# Substitutions in an antibody Fv directed at a Sphingobacterium DUF7674 protein

The target was a DUF7674 domain-containing protein from Sphingobacterium, possibly represented here by a single domain. Its binding site was a largely helical surface that included a stretch rich in acidic residues.

Target sequence: MKNKDLFIADLIRIFPNLEEEILDEDYSFSITLQMGSLKRYIQKAIDDDNSDLFDAVVAFLNENLPLVDKKVQNTIFISFLEKLDFSGTPKFKQKLVGTLRRAHGYWKLHDRKKIPG

The binder was an antibody Fv, comprising heavy and light variable domains.

Starting design: VH: EVQLLESGGGLVQPGGSLRLSCAASGFTLSDYNMSWVRQAPGKGLEWVSSIRVSIDSTYYADSVKGRFTISRDNSKNTLYLQMNSLRAEDTAVYYCAREPGDSKDKEIGTPVWGQGTTVTVSS VL: QAVLTQPASLSASPGASASLTCTLRSGILGSRIVIYWYQQKPGSPPQYLLRYLSDSYKQQGSGVPSRFSGSKDASANAGILLISGLQSEDEADYYCMILRSKRRVFGGGTKLTVL

Predicted starting complex, target first:
Amino acid sequence: MKNKDLFIADLIRIFPNLEEEILDEDYSFSITLQMGSLKRYIQKAIDDDNSDLFDAVVAFLNENLPLVDKKVQNTIFISFLEKLDFSGTPKFKQKLVGTLRRAHGYWKLHDRKKIPG
Amino acid sequence: EVQLLESGGGLVQPGGSLRLSCAASGFTLSDYNMSWVRQAPGKGLEWVSSIRVSIDSTYYADSVKGRFTISRDNSKNTLYLQMNSLRAEDTAVYYCAREPGDSKDKEIGTPVWGQGTTVTVSS
Amino acid sequence: QAVLTQPASLSASPGASASLTCTLRSGILGSRIVIYWYQQKPGSPPQYLLRYLSDSYKQQGSGVPSRFSGSKDASANAGILLISGLQSEDEADYYCMILRSKRRVFGGGTKLTVL
Repeated sequence: MKNKDLFIADLIRIFPNLEEEILDEDYSFSITLQMGSLKRYIQKAIDDDNSDLFDAVVAFLNENLPLVDKKVQNTIFISFLEKLDFSGTPKFKQKLVGTLRRAHGYWKLHDRKKIPG
Repeated sequence: EVQLLESGGGLVQPGGSLRLSCAASGFTLSDYNMSWVRQAPGKGLEWVSSIRVSIDSTYYADSVKGRFTISRDNSKNTLYLQMNSLRAEDTAVYYCAREPGDSKDKEIGTPVWGQGTTVTVSS
Repeated sequence: QAVLTQPASLSASPGASASLTCTLRSGILGSRIVIYWYQQKPGSPPQYLLRYLSDSYKQQGSGVPSRFSGSKDASANAGILLISGLQSEDEADYYCMILRSKRRVFGGGTKLTVL
């Protein structure tokens, strides 16, 4: 199972412009703060209707959610997925929820920790 | 090819203003964190300001905060540094730097520096 | 107290190795900090060399020879830039940098002389 450090390394390999914030001394102690950085980044993509960036984040989640340990997984739902605002782009919410449900059967987690929007 | 070309430097009196430009080519400037870094004659490197695209935020060194403003114009693929209330200690070569960013090969992108533009603040 | 301390100068012979240190201020945990390294030759802008957090998170700059490498000395709370097989073109100023409190903080630089 991937721990926090391995997950963050993979995250910044895919999204390297997040390195500066995520690995800043102020953030490096807290996976919650680090996931907050990803949330703000994808929220900008949602708000700007940037489907290329949004799809890259969805693909990253698809690949990693089954591989990460429980603490990291809970942080992804609580600090990232639950915080997203899809009010301006409902199509992106359907894509995220539909993809995670189809690929990994996370309907159970989705039902308990409702994805916002 | 990736290039950064700074311009707008020159001689200015203390208390004056100057705007530096950094024209980017070979990449989309809005995809990368960008910085201004300066070097006074015979001295080391000093970070001045950054813009972070992931959170659309700007940051400044204490020595320039309140006097300098970093900005960008995405339609012109250009980064700016507006410098007001200039002081003699602001005399330096100013470099534009692209920080790590998007990579087609899923590797962390390499920082790139421009050639610099010289600002001289002298009465 | 300076955040990063680098020796002002270092000399080494061609073919030898140079070990350039970047010491972090007390209270900064070197194990949690990415250290960036830059080379600057006279009359030229700085050039990115590499970054190092750990053996599992590091990156060599494009076109930077493998004889340049990064590491850390935990007991000294320092980053290390190692240059092996020194060549005359390695004579330059070398800067380290860290990300701290939303700032990019540079060391004072080390002038490497190859004699």

Residues are numbered sequentially along each chain, and those of the binder are marked heavy or light. All structures, and every rise or fall in binding, were computational predictions that no measurement has confirmed.

## 1. Light R51Y

With light R51Y in place, predicted binding was far weaker than for the running best, at this point the starting design. This framework arginine had formed a salt bridge with target E19. The variant could not be placed reliably on the target, but tyrosine carries no positive charge, so losing the ion pair was a likely cause. The arginine was retained.

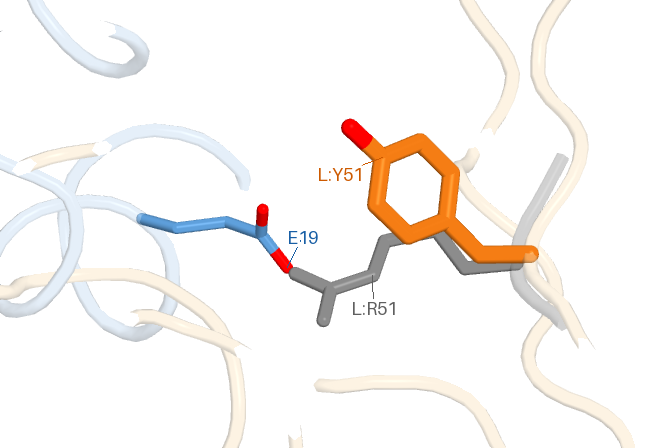
Light R51Y laid onto the earlier design's pose beside target E19, with the old side chain gray, the new one orange and the target blue. The close-ups each come from a single predicted structure, whose polar contacts are dashed; the text goes by what most predictions agree on, which may be fewer bonds.

## 2. Light I28L

Had light I28L been adopted, the target would have been held about equally tightly, according to the prediction. In CDR-L1, isoleucine only grazed target E25, whereas leucine rested against it. A little more hydrocarbon beside a charged residue presumably offered little, and the running best was unchanged.

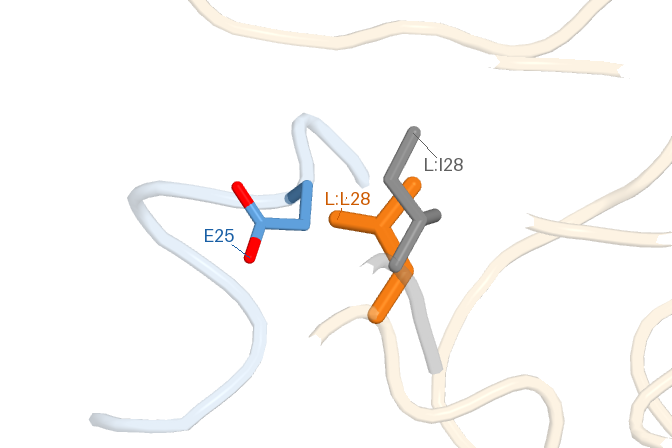
Light I28L beside target E25.

## 3. Heavy G101I

With heavy G101I in place, the binder was predicted to underperform the running best by a wide margin. The glycine, in CDR-H3, lay just within reach of target P16 and N17. No dependable arrangement emerged for the variant, plausibly because a branched side chain crowded this approach or distorted the loop. Glycine stayed.

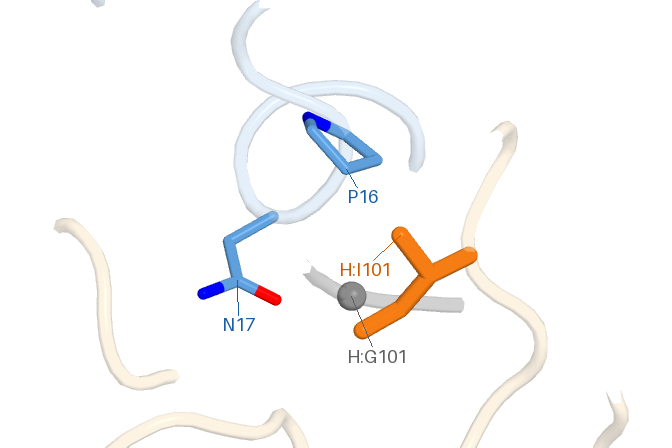
Heavy G101I with target P16 and N17.

## 4. Heavy E99D

The computed verdict on heavy E99D was reduced binding. This CDR-H3 glutamate had made only marginal contact with target E20, and the aspartate variant's placement was uncertain. The contacts did not explain why shortening the side chain while keeping its charge should matter. The substitution was dropped.

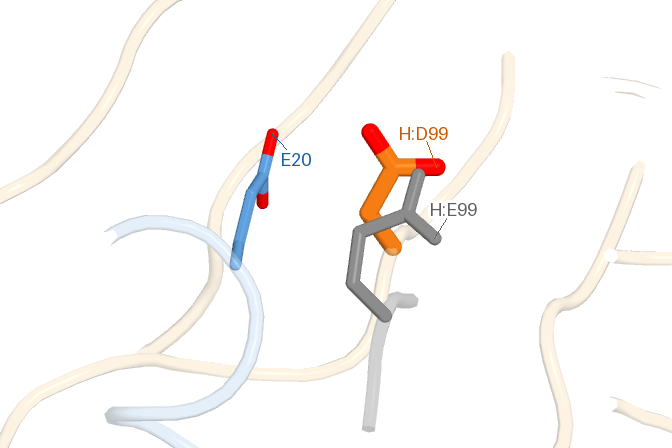
Heavy E99D near target E20.

## 5. Heavy N33T

Benchmarked against the running best, the heavy N33T variant ranked far lower for predicted binding. The CDR-H1 asparagine had hydrogen-bonded to target E20 and to the backbone of target N17. Threonine, shorter and lacking an amide, probably could not reproduce that geometry, although no trustworthy complex was obtained to show it. Asparagine was kept.

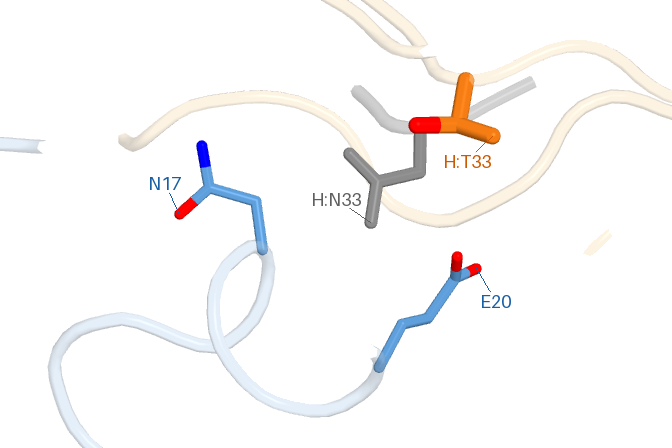
Heavy N33T with target N17 and E20.

## 6. Light R32W

Here light R32W kept predicted binding about steady. The CDR-L1 arginine had lain against target F29, close to the like charge of target K4; tryptophan instead met target D5 and L23. Elsewhere, heavy D102 gained contact with target F15 and N17, including a hydrogen bond to the latter's backbone. However, heavy N33 lost its hydrogen bond to target E20, and light I33 and V34 parted from target E25 and L23, respectively. Gains and losses appeared to cancel, and the substitution was not adopted.

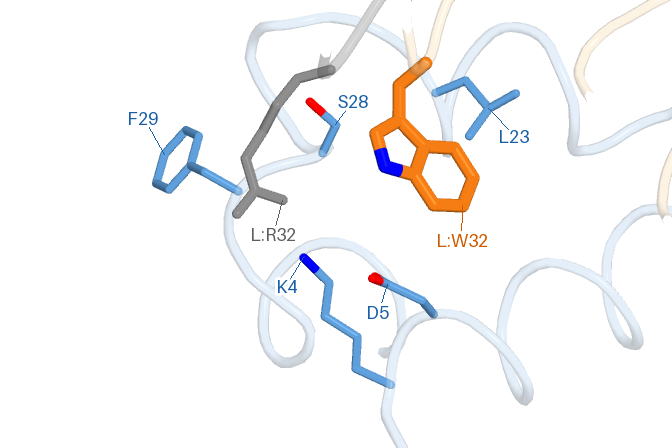
Light R32W among target K4, D5, L23, S28 and F29.

## 7. Heavy G101A

With heavy G101A in place, modelled binding was weaker than for the running best. Alanine added only a methyl group near target P16 and N17, yet left the binding mode unresolved. The penalty was milder than for isoleucine, consistent with limited room, and the variant was set aside.

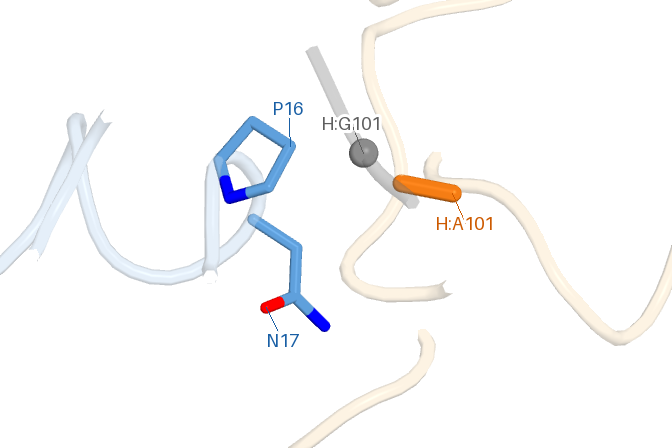
Heavy G101A with target P16 and N17.

## 8. Heavy G101K

Had heavy G101K been adopted, the predicted hold on the target would have been far weaker. Where glycine had skirted target P16 and N17, lysine gave no well-defined complex. Small, branched and charged replacements had now all fared worse, suggesting that the loop needed the compactness or backbone freedom of glycine, which was retained.

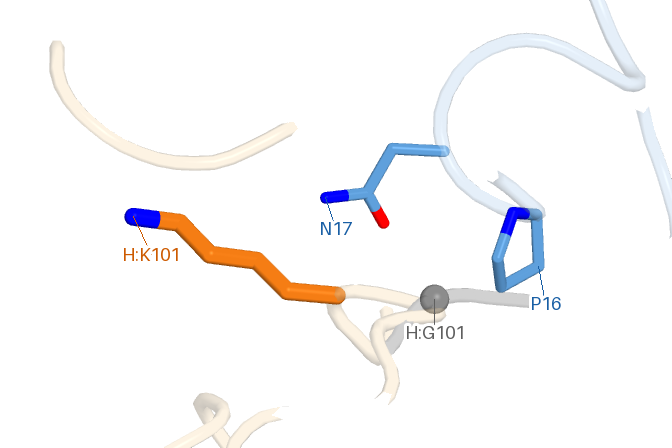
Heavy G101K with target P16 and N17.

## 9. Heavy G109L

With heavy G109L in place, the binder was predicted to underperform the running best. This CDR-H3 glycine had no persistent contact with the target, and the variant could not be positioned with confidence. Direct contacts therefore offered no explanation, though an effect on loop shape was possible. The substitution was discarded.

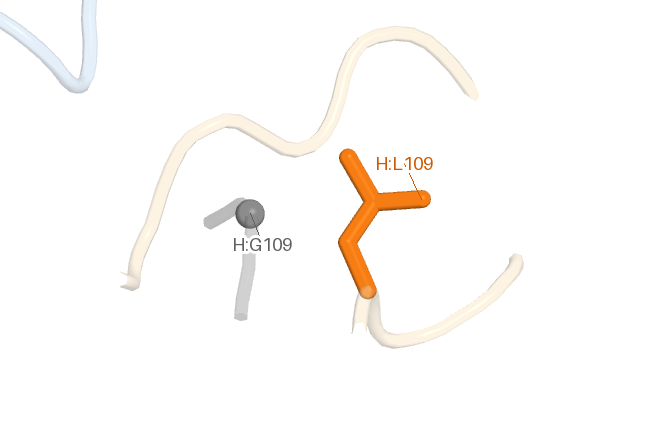
Heavy G109L laid onto the earlier design's pose, with no target residue close enough to be drawn.

## 10. Heavy S54K

The computed verdict on heavy S54K was greatly reduced binding. The small CDR-H2 serine had sat against target Y41, while the lysine variant had no reliable placement. Its positive charge may have been unwelcome near target K44. The starting design remained the running best.

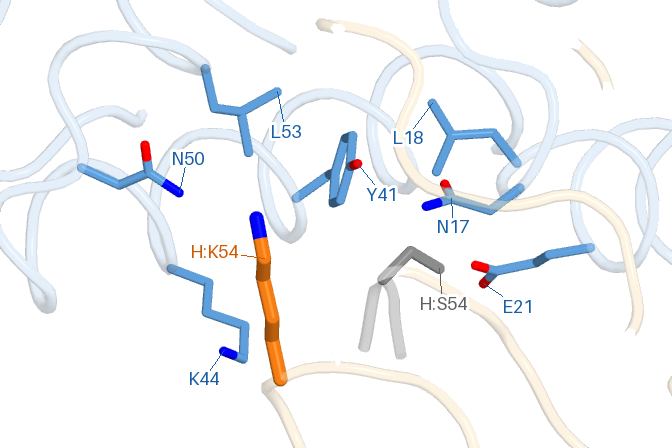
Heavy S54K laid onto the earlier design's pose among target N17, L18, E21, Y41, K44, N50 and L53.

## 11. Heavy R52N

Benchmarked against the running best, the heavy R52N variant ranked higher for predicted binding. The CDR-H2 arginine had leaned on target E20 and E21 and formed salt bridges with target E20 and D24; asparagine simply hydrogen-bonded to target E20. Heavy N33 lost its hydrogen bonds to target N17 and E20, and heavy V53 left target N17. Meanwhile, heavy D102 settled against target F15 and N17, hydrogen-bonding to the latter's backbone.

An improvement despite lost salt bridges suggested that the smaller residue let CDR-H3 sit more favorably. Heavy R52N was carried forward.

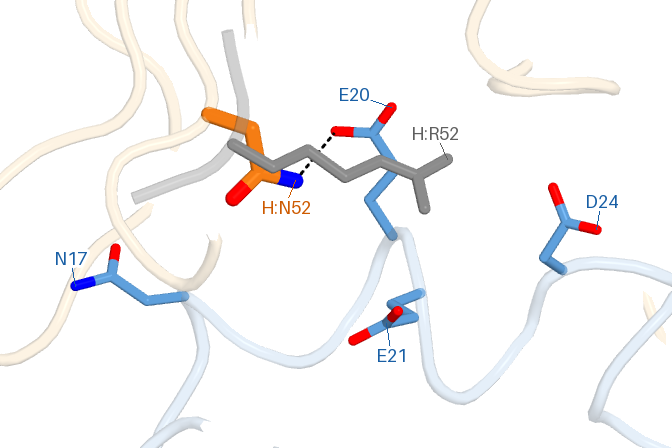
Heavy R52N with target N17, E20, E21 and D24.

## 12. Heavy D102Y

Here heavy D102Y raised predicted binding over the new running best. The CDR-H3 aspartate had contacted target F15, P16 and N17, with hydrogen bonds to target Y41 and the target N17 backbone. Tyrosine instead lay against target I14, F15, L53 and A56, a nonpolar patch that probably suited an aromatic ring better than a carboxylate.

Heavy P100 also met target P16, and heavy K104 formed a salt bridge with target D52. Heavy N52 lost its hydrogen bond to target E20, heavy S54 eased away from target Y41, and heavy E99 no longer lay close to the like charge of target E20. The substitution joined heavy R52N in the running best.

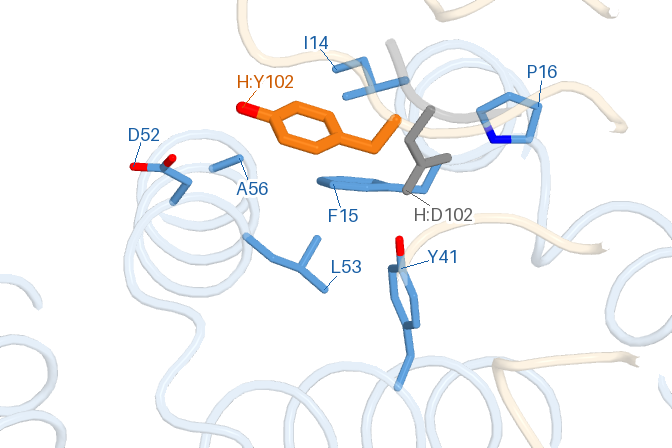
Heavy D102Y among target I14, F15, P16, Y41, D52, L53 and A56.

## 13. Light L99R

With light L99R in place, predicted binding was stronger than for the running best. The CDR-L3 leucine had rested on target E20; arginine preserved that contact and added a salt bridge with target E19. Heavy Y102 gained a backbone hydrogen bond to target N17, although heavy E99 again approached target E20. A cation seemed a better match than leucine for this acidic surface, and the substitution was carried forward.

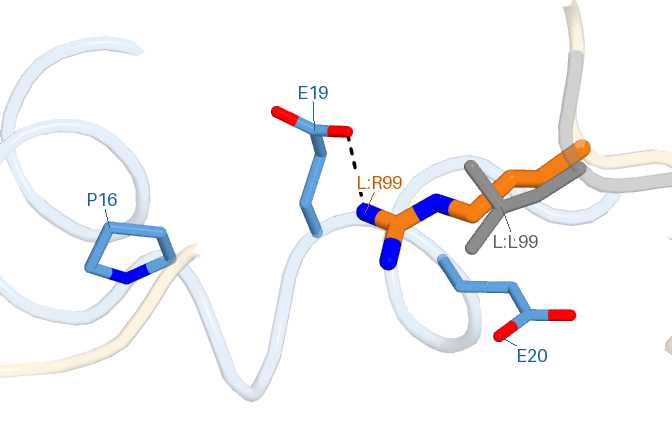
Light L99R with target P16, E19 and E20.

## 14. Heavy S54F

Had heavy S54F been adopted, the modelled hold on the target would have been about equally tight. Serine by now only brushed target Y41 and K44, whereas phenylalanine lay against these and target N17, without evident benefit. This tolerance of bulk hinted that charge had been the difficulty with lysine, although that was tested in an earlier background. Serine stayed.

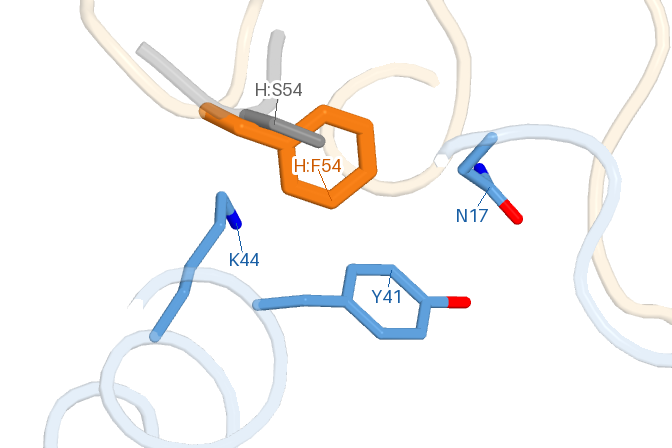
Heavy S54F with target N17, Y41 and K44.

## 15. Light L53F

With light L53F in place, the binder was predicted to underperform the running best. The CDR-L2 leucine had contacted target L23. Phenylalanine did so too and also reached target S28, but heavy Y102 lost contact with target I14. The larger ring may have shifted the Fv at the expense of the nonpolar patch, and leucine was retained.

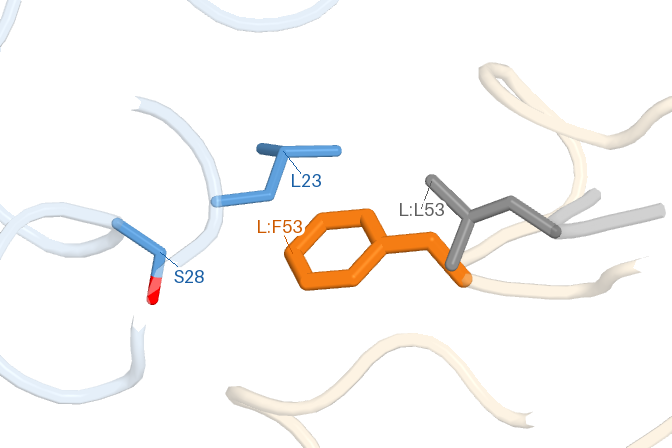
Light L53F with target L23 and S28.

## The resulting design and the target's preferences

The best design of the series carried heavy R52N + heavy D102Y + light L99R, and ranked far above the starting design for predicted binding.

Final design: VH: EVQLLESGGGLVQPGGSLRLSCAASGFTLSDYNMSWVRQAPGKGLEWVSSINVSIDSTYYADSVKGRFTISRDNSKNTLYLQMNSLRAEDTAVYYCAREPGYSKDKEIGTPVWGQGTTVTVSS VL: QAVLTQPASLSASPGASASLTCTLRSGILGSRIVIYWYQQKPGSPPQYLLRYLSDSYKQQGSGVPSRFSGSKDASANAGILLISGLQSEDEADYYCMIRRSKRRVFGGGTKLTVL

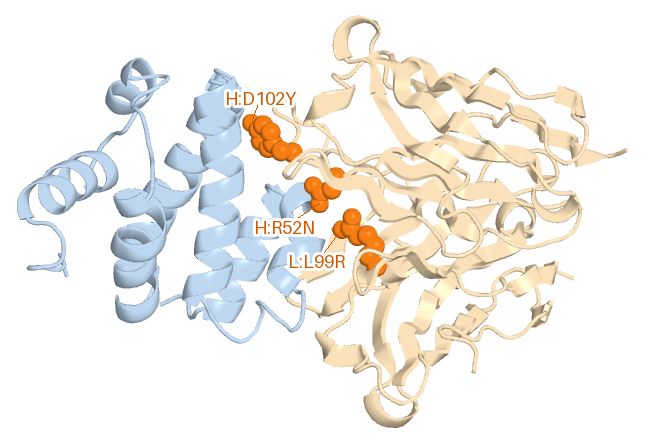
The whole final complex, with the target pale blue, the binder pale orange and the side chains that differ from the start as orange spheres.

The predictions favored a binder that met the target's acidic residues with positive charges and hydrogen-bond donors. Light R51 and R99 paired with target E19, which also accepted hydrogen bonds from light Y36 and Y57. Light R104 paired with target E20, and heavy K104 with target D52.

They also favored an aromatic ring at heavy 102, where tyrosine covered target I14, F15, L53 and A56. Further packing came from light Y57 on target A9, I12 and R13, heavy P100 on target P16, and light L53 on target L23. At heavy 52, compact asparagine was preferred to arginine, so a salt bridge was not always an advantage.

The changes to avoid, in the backgrounds tested, were replacing glycine at heavy 101 or 109, exchanging light R51 for uncharged tyrosine, shortening heavy N33 or E99, placing lysine at heavy 54, and enlarging light L53 to phenylalanine. Hydrophobic substitutions at light 28, light 32 and heavy 54 made new contacts but brought no predicted gain.